Interviewer: The target is a DUF559 domain-containing protein from Parviterribacteraceae bacterium J379: MPAGAGIARLRQYTRRYAHLPMGRTKSDAEALGLAVLDGVGIRIPSVNIKVAGEEADYVWHDARWIVEIDSRRWHHPAEDARKTAVWEHAGWTVRRVLSDDVYDRPHRLLAAIPPHLHQ

The starting nanobody, numbered sequentially along its chain, is: QVQLQESGGGLVQAGGSLRLSCTTSGLTSSIREISWFRQAPGEEREFVGAINLRKGATDYADSVKGRFTISRDNAKNTFYLQMNSLKTEDTAVYYCAALAYPGGGSGAFITYWGQGTQVTVSS

Predicted starting complex, target first:
Amino acid sequence: MPAGAGIARLRQYTRRYAHLPMGRTKSDAEALGLAVLDGVGIRIPSVNIKVAGEEADYVWHDARWIVEIDSRRWHHPAEDARKTAVWEHAGWTVRRVLSDDVYDRPHRLLAAIPPHLHQ
Amino acid sequence: QVQLQESGGGLVQAGGSLRLSCTTSGLTSSIREISWFRQAPGEEREFVGAINLRKGATDYADSVKGRFTISRDNAKNTFYLQMNSLKTEDTAVYYCAALAYPGGGSGAFITYWGQGTQVTVSS
């Protein structure tokens, strides 16, 4: 690649989304998911924070709502079920979205966010 | 240039039906979905439903499932939102949007919006 071409592409992406908490994300799908939410005007969640002692990917605290971005290859069904039970017992709504769907079917993420978010 | 224009909004009684249209031009292969959103005063924009342009699959927000249906007419470059069994809670400005991943979907996402059409559901 020409000198600066790869850096320019990375800087365009970084500058375009500098207002988003991309540094909090732990996967490309999580980062892309924030870009999707921003692009449709949905209030950006807290990213990778603990809720009831378990770390959640996207958290809307005022709506008591969690969205998890799951990889099929890195998925642990029993551990995922345990974390979901912890959060639901604490009164949270939990939705799970496959990371592939963030890339291919962004509406799956949009259908999983809390309804009627308030400013 | 991607452009979208909504039409068909208006006043309707609760329990009634209304069909919105989203007329499009300039859609490119990077457009993955046409989606409907709505926004009531003082609230954030809410996802209503979407149609995937490649496979035609649809999905809907829980609040409208079974009542709203998205369809397309390729000859007219138009997408429809058929709204049945309307409730006063459905009152909002309705927007159609084209959701795109220019450059292959890695890190870039662009939404093209229409201007919106008002739907008012009276009891």
């Amino acid at each position: 690649m020409p000198a600066g071409a790869g850096i320019a592409r990375l800087r365009q992406y970084t500058r375009r989304y500098a207002h988003l908490p991309m540094g909090r994300t732990k996967s490309d799908a999580e980062a892309l998911g924030l870009a999707v939410l921003d692009g449709v005007g949905i209030r950006i969640p807290s990213v990778n924070i603990k809720v009831a002692g378990e770390e959640a990917d996207y958290v809307w605290h005022d709506a008591r709502w969690i969205v998890e971005i799951d990889s099929r290859r890195w998925h642990h069904p029993a551990e995922d079920a345990r974390k979901t039970a912890v959060w639901e017992h604490a009164g949270w709504t939990v939705r799970r979205v496959l990371s592939d769907d963030v890339y291919d079917r962004p509406h799956r993420l949009l259908a999983a966010i809390p309804p009627h978010l308030h400013q | 240039q991607v452009q979208l224009q909504e039409s068909g909004g208006g006043l309707v009684q609760a329990g009634g039906s209304l069909r919105l249209s989203c007329t499009t031009s300039g859609l490119t292969s990077s457009i993955r979905e046409i989606s409907w959103f709505r926004q009531a005063p003082g609230e954030e924009r809410e996802f209503v439903g979407a149609i995937n342009l490649r496979k035609g699959a649809t999905d809907y927000a829980d609040s409208v499932k079974g009542r709203f249906t998205i369809s397309r007419d390729n000859a007219k470059n138009t997408f429809y939102l058929q709204m049945n069994s309307l409730k006063t809670e459905d009152t909002a400005v309705y927007y159609c949007a084209a959701l795109a991943y220019p450059g292959g979907g890695s890190g870039a996402f662009i939404t093209y919006w229409g201007q919106g059409t008002q739907v008012t559901v009276s009891s």

Designer: All structures and binding effects here are computed predictions, not experimental measurements.

Interviewer: What does R32I, in the binder's CDR1, do to the predicted strength of the complex?

Designer: Strengthens it. The arginine only grazes target Y103 and D104, whereas isoleucine rests against target P106, although binder F109 loses contact with that proline. A compact hydrophobic side chain probably suits the proline ring better. This variant becomes the parent for further substitutions.

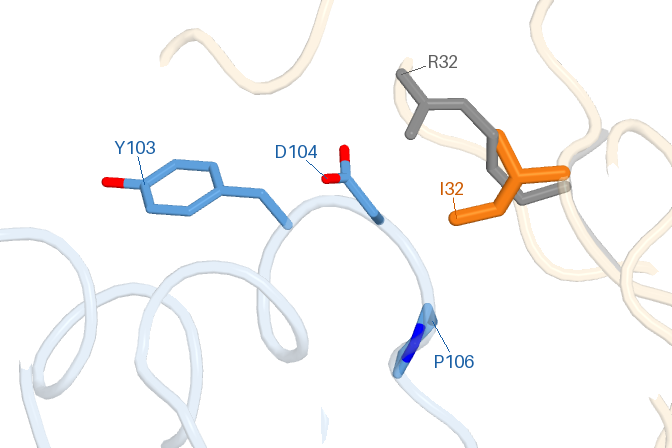
R32I beside target Y103, D104 and P106, with the old side chain gray, the new one orange and target residues blue. Dashes in these pictures mark polar contacts in a single prediction; a bond that most other predictions lack is treated as absent in the text.

Interviewer: Is binding predicted to improve with G107V, in CDR3?

Designer: Yes, and it becomes the parent. Glycine hardly reaches target Y13, while valine lies against target R16. Binder Y101 gains contact with target P106, and several backbone hydrogen bonds change. The added nonpolar surface may help, as may a stiffer loop.

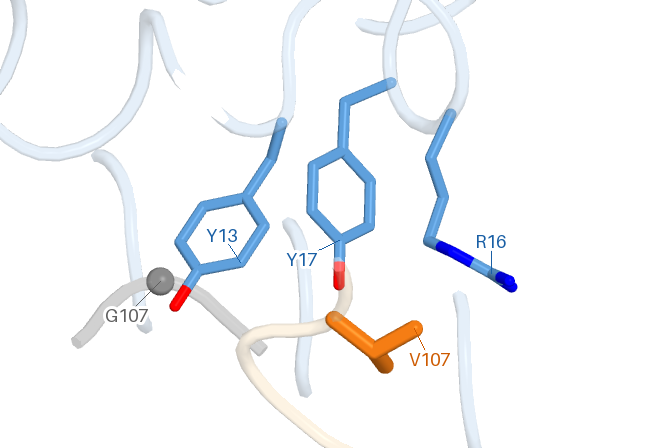
G107V near target Y13, R16 and Y17, with the old binder overlaid on the new pose.

Interviewer: Would N52T, in CDR2, change the expected binding?

Designer: Yes, it is much weaker, with no reliable placement on the target. The parent's asparagine hydrogen-bonds to the backbone of target D104, and the shorter, branched threonine probably cannot reproduce that bond.

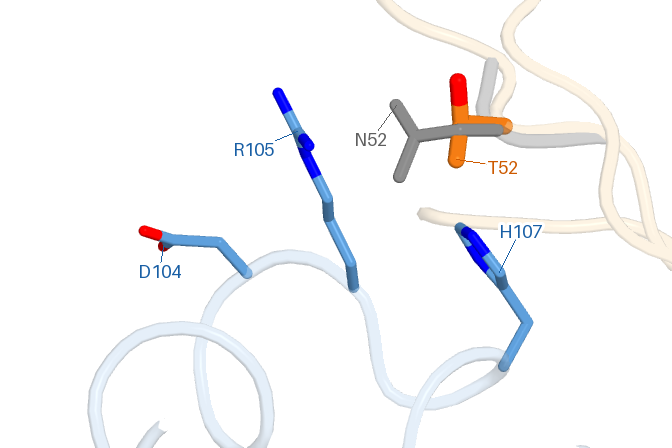
N52T overlaid on the parent's pose, near target D104, R105 and H107.

Interviewer: What does F109L, in CDR3, do to the modelled complex?

Designer: Weakens it greatly, leaving its arrangement uncertain. Phenylalanine covers target A35, V36, G39 and V40 along a helix. Leucine is also hydrophobic, but may lack the broad, flat face this patch needs.

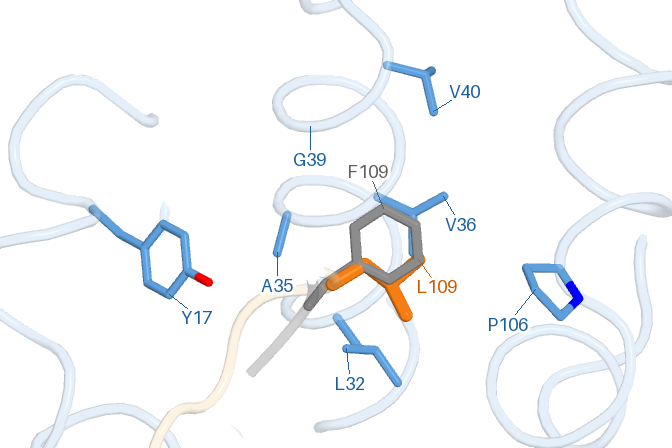
F109L overlaid on the parent's pose, near target A35, V36, G39 and V40.

Interviewer: Is the binder predicted to bind better with L99F, in CDR3?

Designer: No, far worse. Leucine only skims target V40, P106 and L110, and phenylalanine presses on the last two. However, binder E44 loses its salt bridge to target R43, binder Y101 leaves target V36, and binder A108 loses its backbone hydrogen bond to target Y17. The bulkier ring may push the surrounding interface out of place.

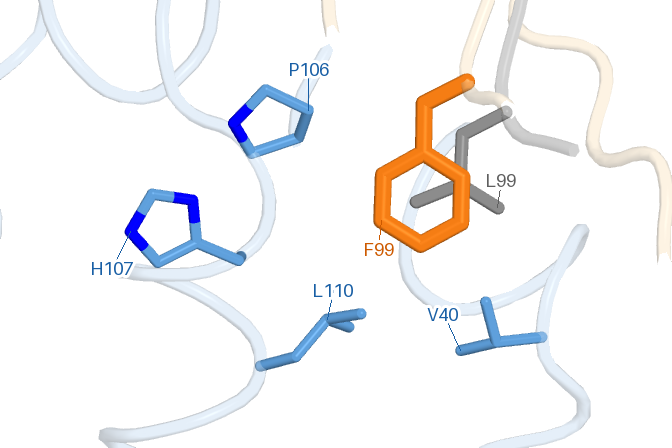
L99F among target V40, P106, H107 and L110.

Interviewer: Would N52T/A108V/T111V alter the predicted binding?

Designer: Yes, it is much weaker, and no dependable pose emerges. In the parent, binder N52 and T111 hydrogen-bond to the backbones of target D104 and G39. Binder A108, in CDR3, touches target L10 and Y13 and bonds through its backbone to target Y17. N52T alone is already very damaging, so this says little about either valine.

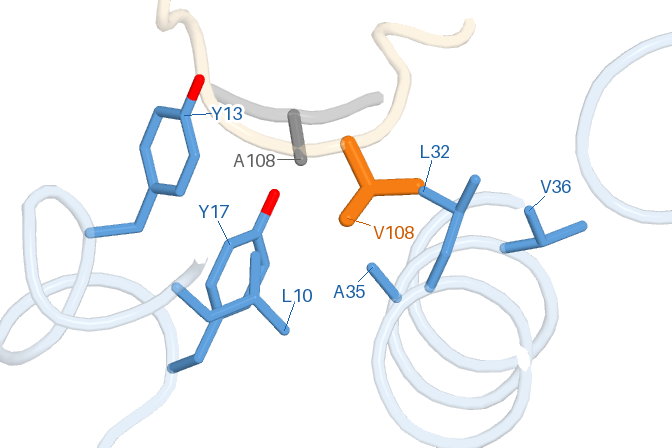
A108V overlaid on the parent's pose, near target L10, Y13 and Y17.

Interviewer: What does F109H do to the computed binding strength?

Designer: Reduces it sharply, and the binder's placement becomes doubtful. Histidine keeps a flat ring, but a smaller, more polar one, which probably suits the nonpolar patch around target A35, V36 and V40 poorly.

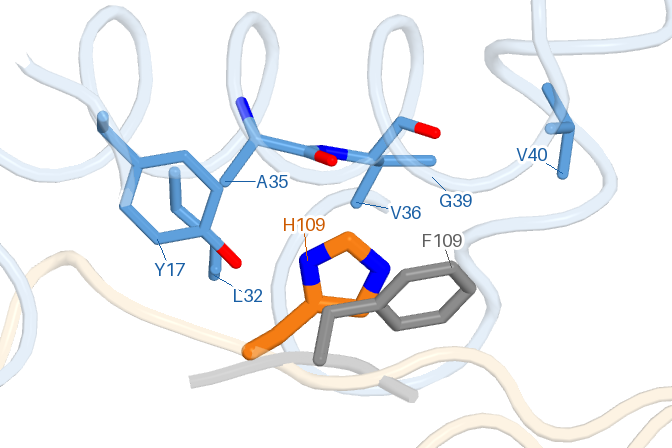
F109H near target A35, V36, G39 and V40.

Interviewer: Does the modelled binding improve with K55D/A57S/Y101R?

Designer: Yes, and this is the new parent. In CDR2, lysine sits near the similarly charged target R105, while aspartate forms a salt bridge with it. Serine adds a hydrogen bond to target H107, where alanine has no steady contact. In CDR3, arginine keeps tyrosine's contacts with target L32 and Y103, gives up V36 and P106, and bonds to the backbone of Y103 instead of V102. Removing the repulsion is a plausible explanation, but no substitution can be credited separately.

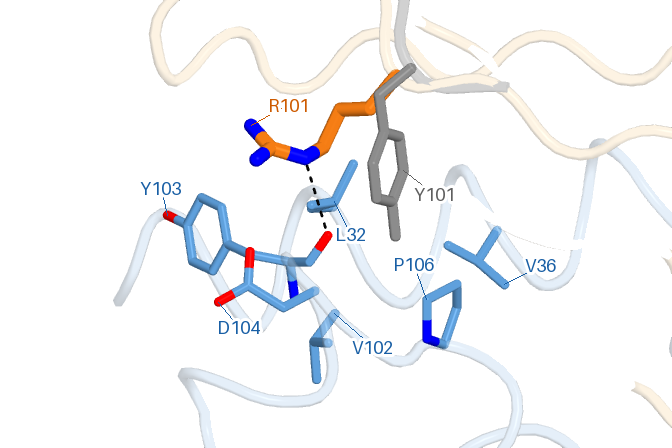
Y101R near target L32, V36, V102, Y103 and P106.

Interviewer: Would N52T change the predicted binding of this parent?

Designer: Yes, it is again far weaker. Threonine merely brushes target D104, R105 and H107, without the asparagine's bond to the D104 backbone. Binder S57 also loses its bond to target H107, suggesting that N52 helps position CDR2.

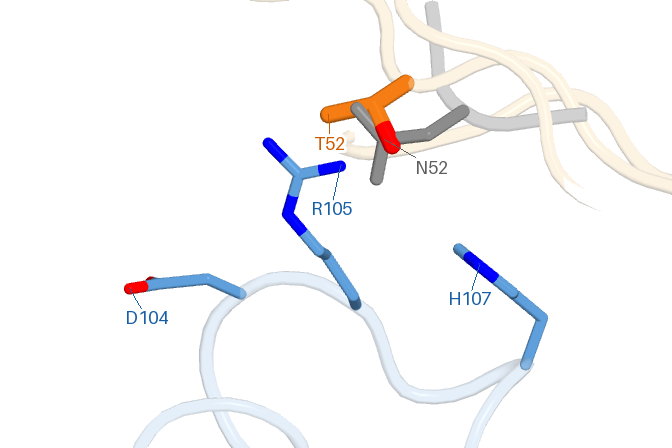
N52T beside target D104, R105 and H107.

Interviewer: What does D59R, in CDR2, do to the expected strength of the complex?

Designer: Lowers it greatly, with no trustworthy pose. Aspartate hydrogen-bonds to target H107, touches target A111 and forms a salt bridge with target R108. Arginine probably turns that attraction into repulsion.

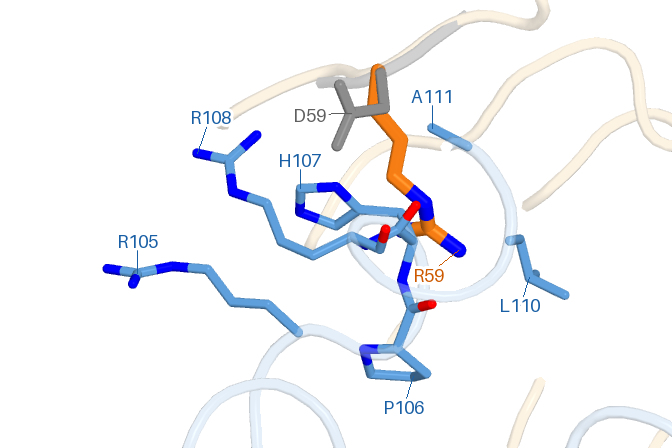
D59R overlaid on the parent's pose, near target H107, R108 and A111.

Interviewer: Is binding predicted to be better with A108V alone?

Designer: No, about the same, so the parent stays. Alanine now has only marginal contact with target Y17 and L32. Valine reaches target R16, but that apparently adds little.

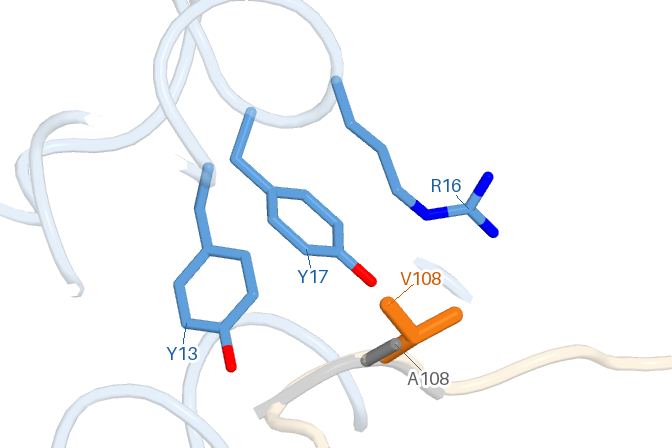
A108V near target Y13, R16 and Y17.

Interviewer: Would I32T/D55E/F109Y make a difference to the modelled binding?

Designer: Yes, it is weaker. Threonine largely gives up isoleucine's contact with target P106, while glutamate keeps the salt bridge to target R105. Tyrosine keeps phenylalanine's contacts with target V36 and Y17, leaves A35, reaches L32 and P106, and bonds to the Y103 backbone. Binder S57 and D59 lose their bonds to target H107. The cost cannot be assigned to one substitution.

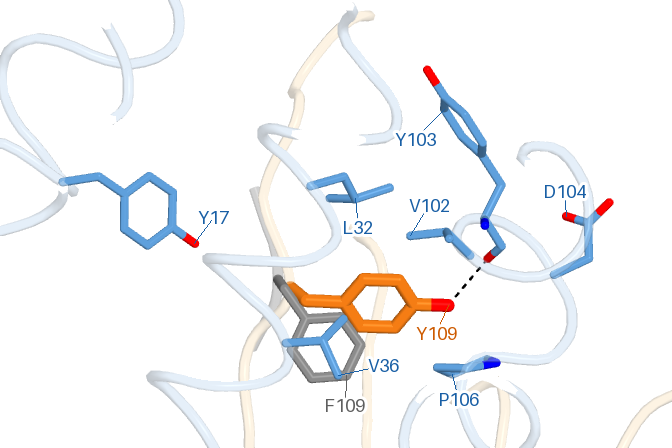
F109Y among target Y17, L32, V36, Y103 and P106.

Interviewer: What does N52Y/T58N/F109A do to the predicted affinity?

Designer: Cuts it sharply. Tyrosine leans on target R105 and H107 but lacks asparagine's bond to target D104. Binder position 58, in CDR2, hardly touches the target either way. Alanine keeps the backbone bond to target Y17 and contact with V36, but loses A35. Earlier variants make binder positions 52 and 109 the likely causes, though neither is isolated here.

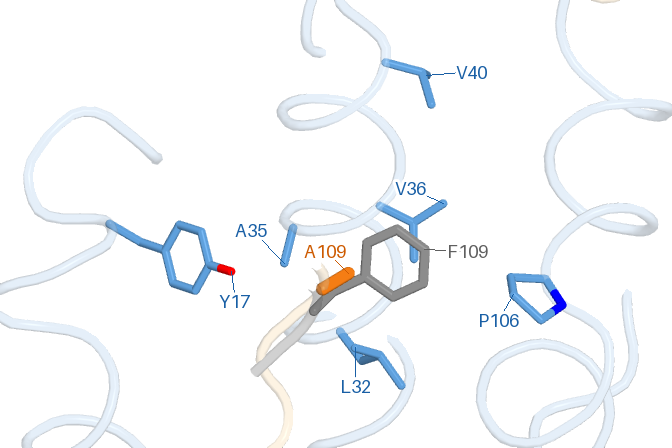
F109A near target Y17, A35 and V36.

Interviewer: Is the binder expected to bind better with T111V alone, in CDR3?

Designer: No, about the same, and it is not kept. Threonine hydrogen-bonds to the backbone of target G39, while the similarly shaped valine simply rests against that glycine. The bond appears dispensable.

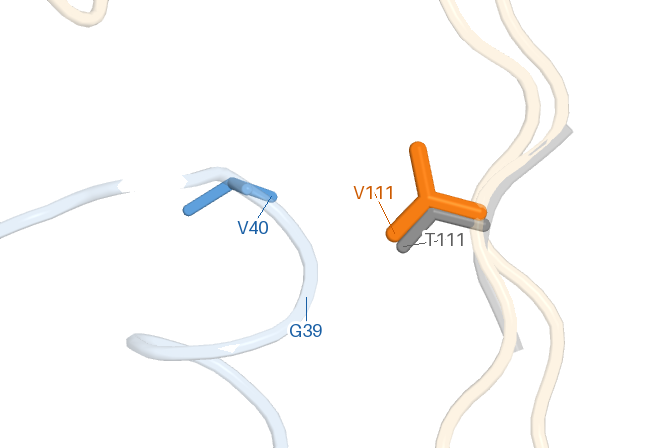
T111V beside target G39 and V40.

Interviewer: Would E33H/S57E/R101V affect the computed binding?

Designer: Yes, it is far weaker. In CDR1, histidine still touches target P106 and H107 but loses glutamate's hydrogen bonds to the H107 side chain and backbone. At binder position 57, glutamate trades serine's bond to target H107 for salt bridges with R105 and R108. Valine loses arginine's hold on target L32 and Y103. Binder N52 and D59 lose their hydrogen bonds too. The new salt bridges apparently cannot offset the combined losses.

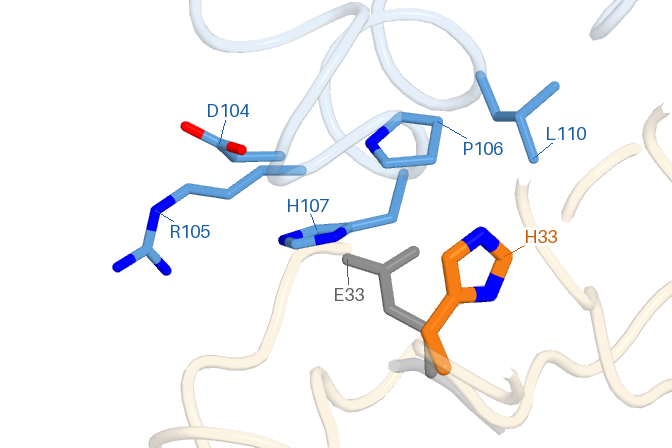
E33H near target R105, P106 and H107.

Interviewer: What does S29F, in CDR1, do to the predicted binding strength?

Designer: Nothing notable, so the parent stays. Neither side chain makes steady contact with the target, which probably explains it.

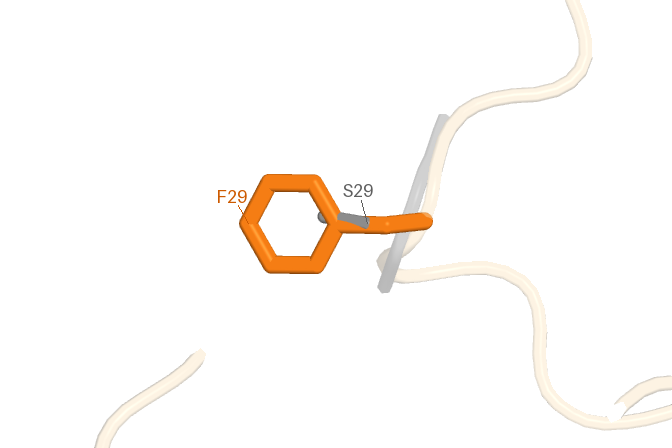
S29F, with no target residue close enough to be drawn.

Interviewer: Which design comes out best overall?

Designer: The one carrying R32I/K55D/A57S/Y101R/G107V, which has a confidently modelled interface and is predicted to bind far better than the start: QVQLQESGGGLVQAGGSLRLSCTTSGLTSSIIEISWFRQAPGEEREFVGAINLRDGSTDYADSVKGRFTISRDNAKNTFYLQMNSLKTEDTAVYYCAALARPGGGSVAFITYWGQGTQVTVSS

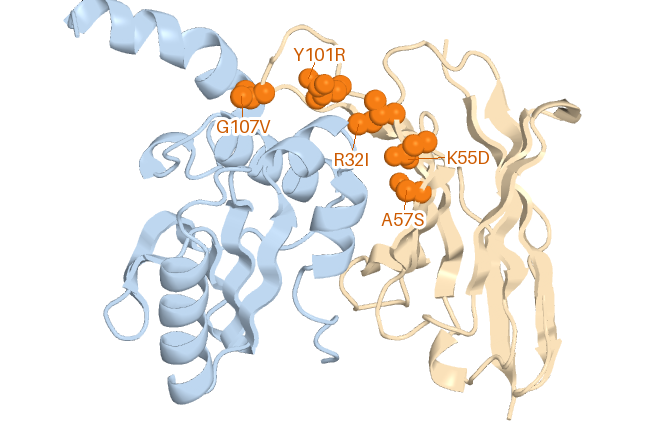
The whole final complex, with the target pale blue, the binder pale orange and the side chains that differ from the start as orange spheres.

Interviewer: What does this target want from a binder?

Designer: Around target D104 to R108, the predictions favor well-placed polar and acidic side chains. Binder N52 bonds to the D104 backbone, binder D55 and D59 pair with R105 and R108, and binder E33, S57 and D59 bond to H107. Of these, N52 and D59 have support from single substitutions.

They also favor nonpolar side chains: isoleucine at binder 32 against target P106, valine at binder 107 against target Y13, A31 and L32, and especially phenylalanine at binder 109 over target A35 and V36. Binder R101 lies along target L32 and Y103, though its separate contribution is unknown.

They argue against threonine at binder 52, positive charge facing target R105 or R108, a smaller side chain at binder 109, and phenylalanine at binder 99. Binder positions 29, 108 and 111 tolerate the substitutions tried, with no predicted gain.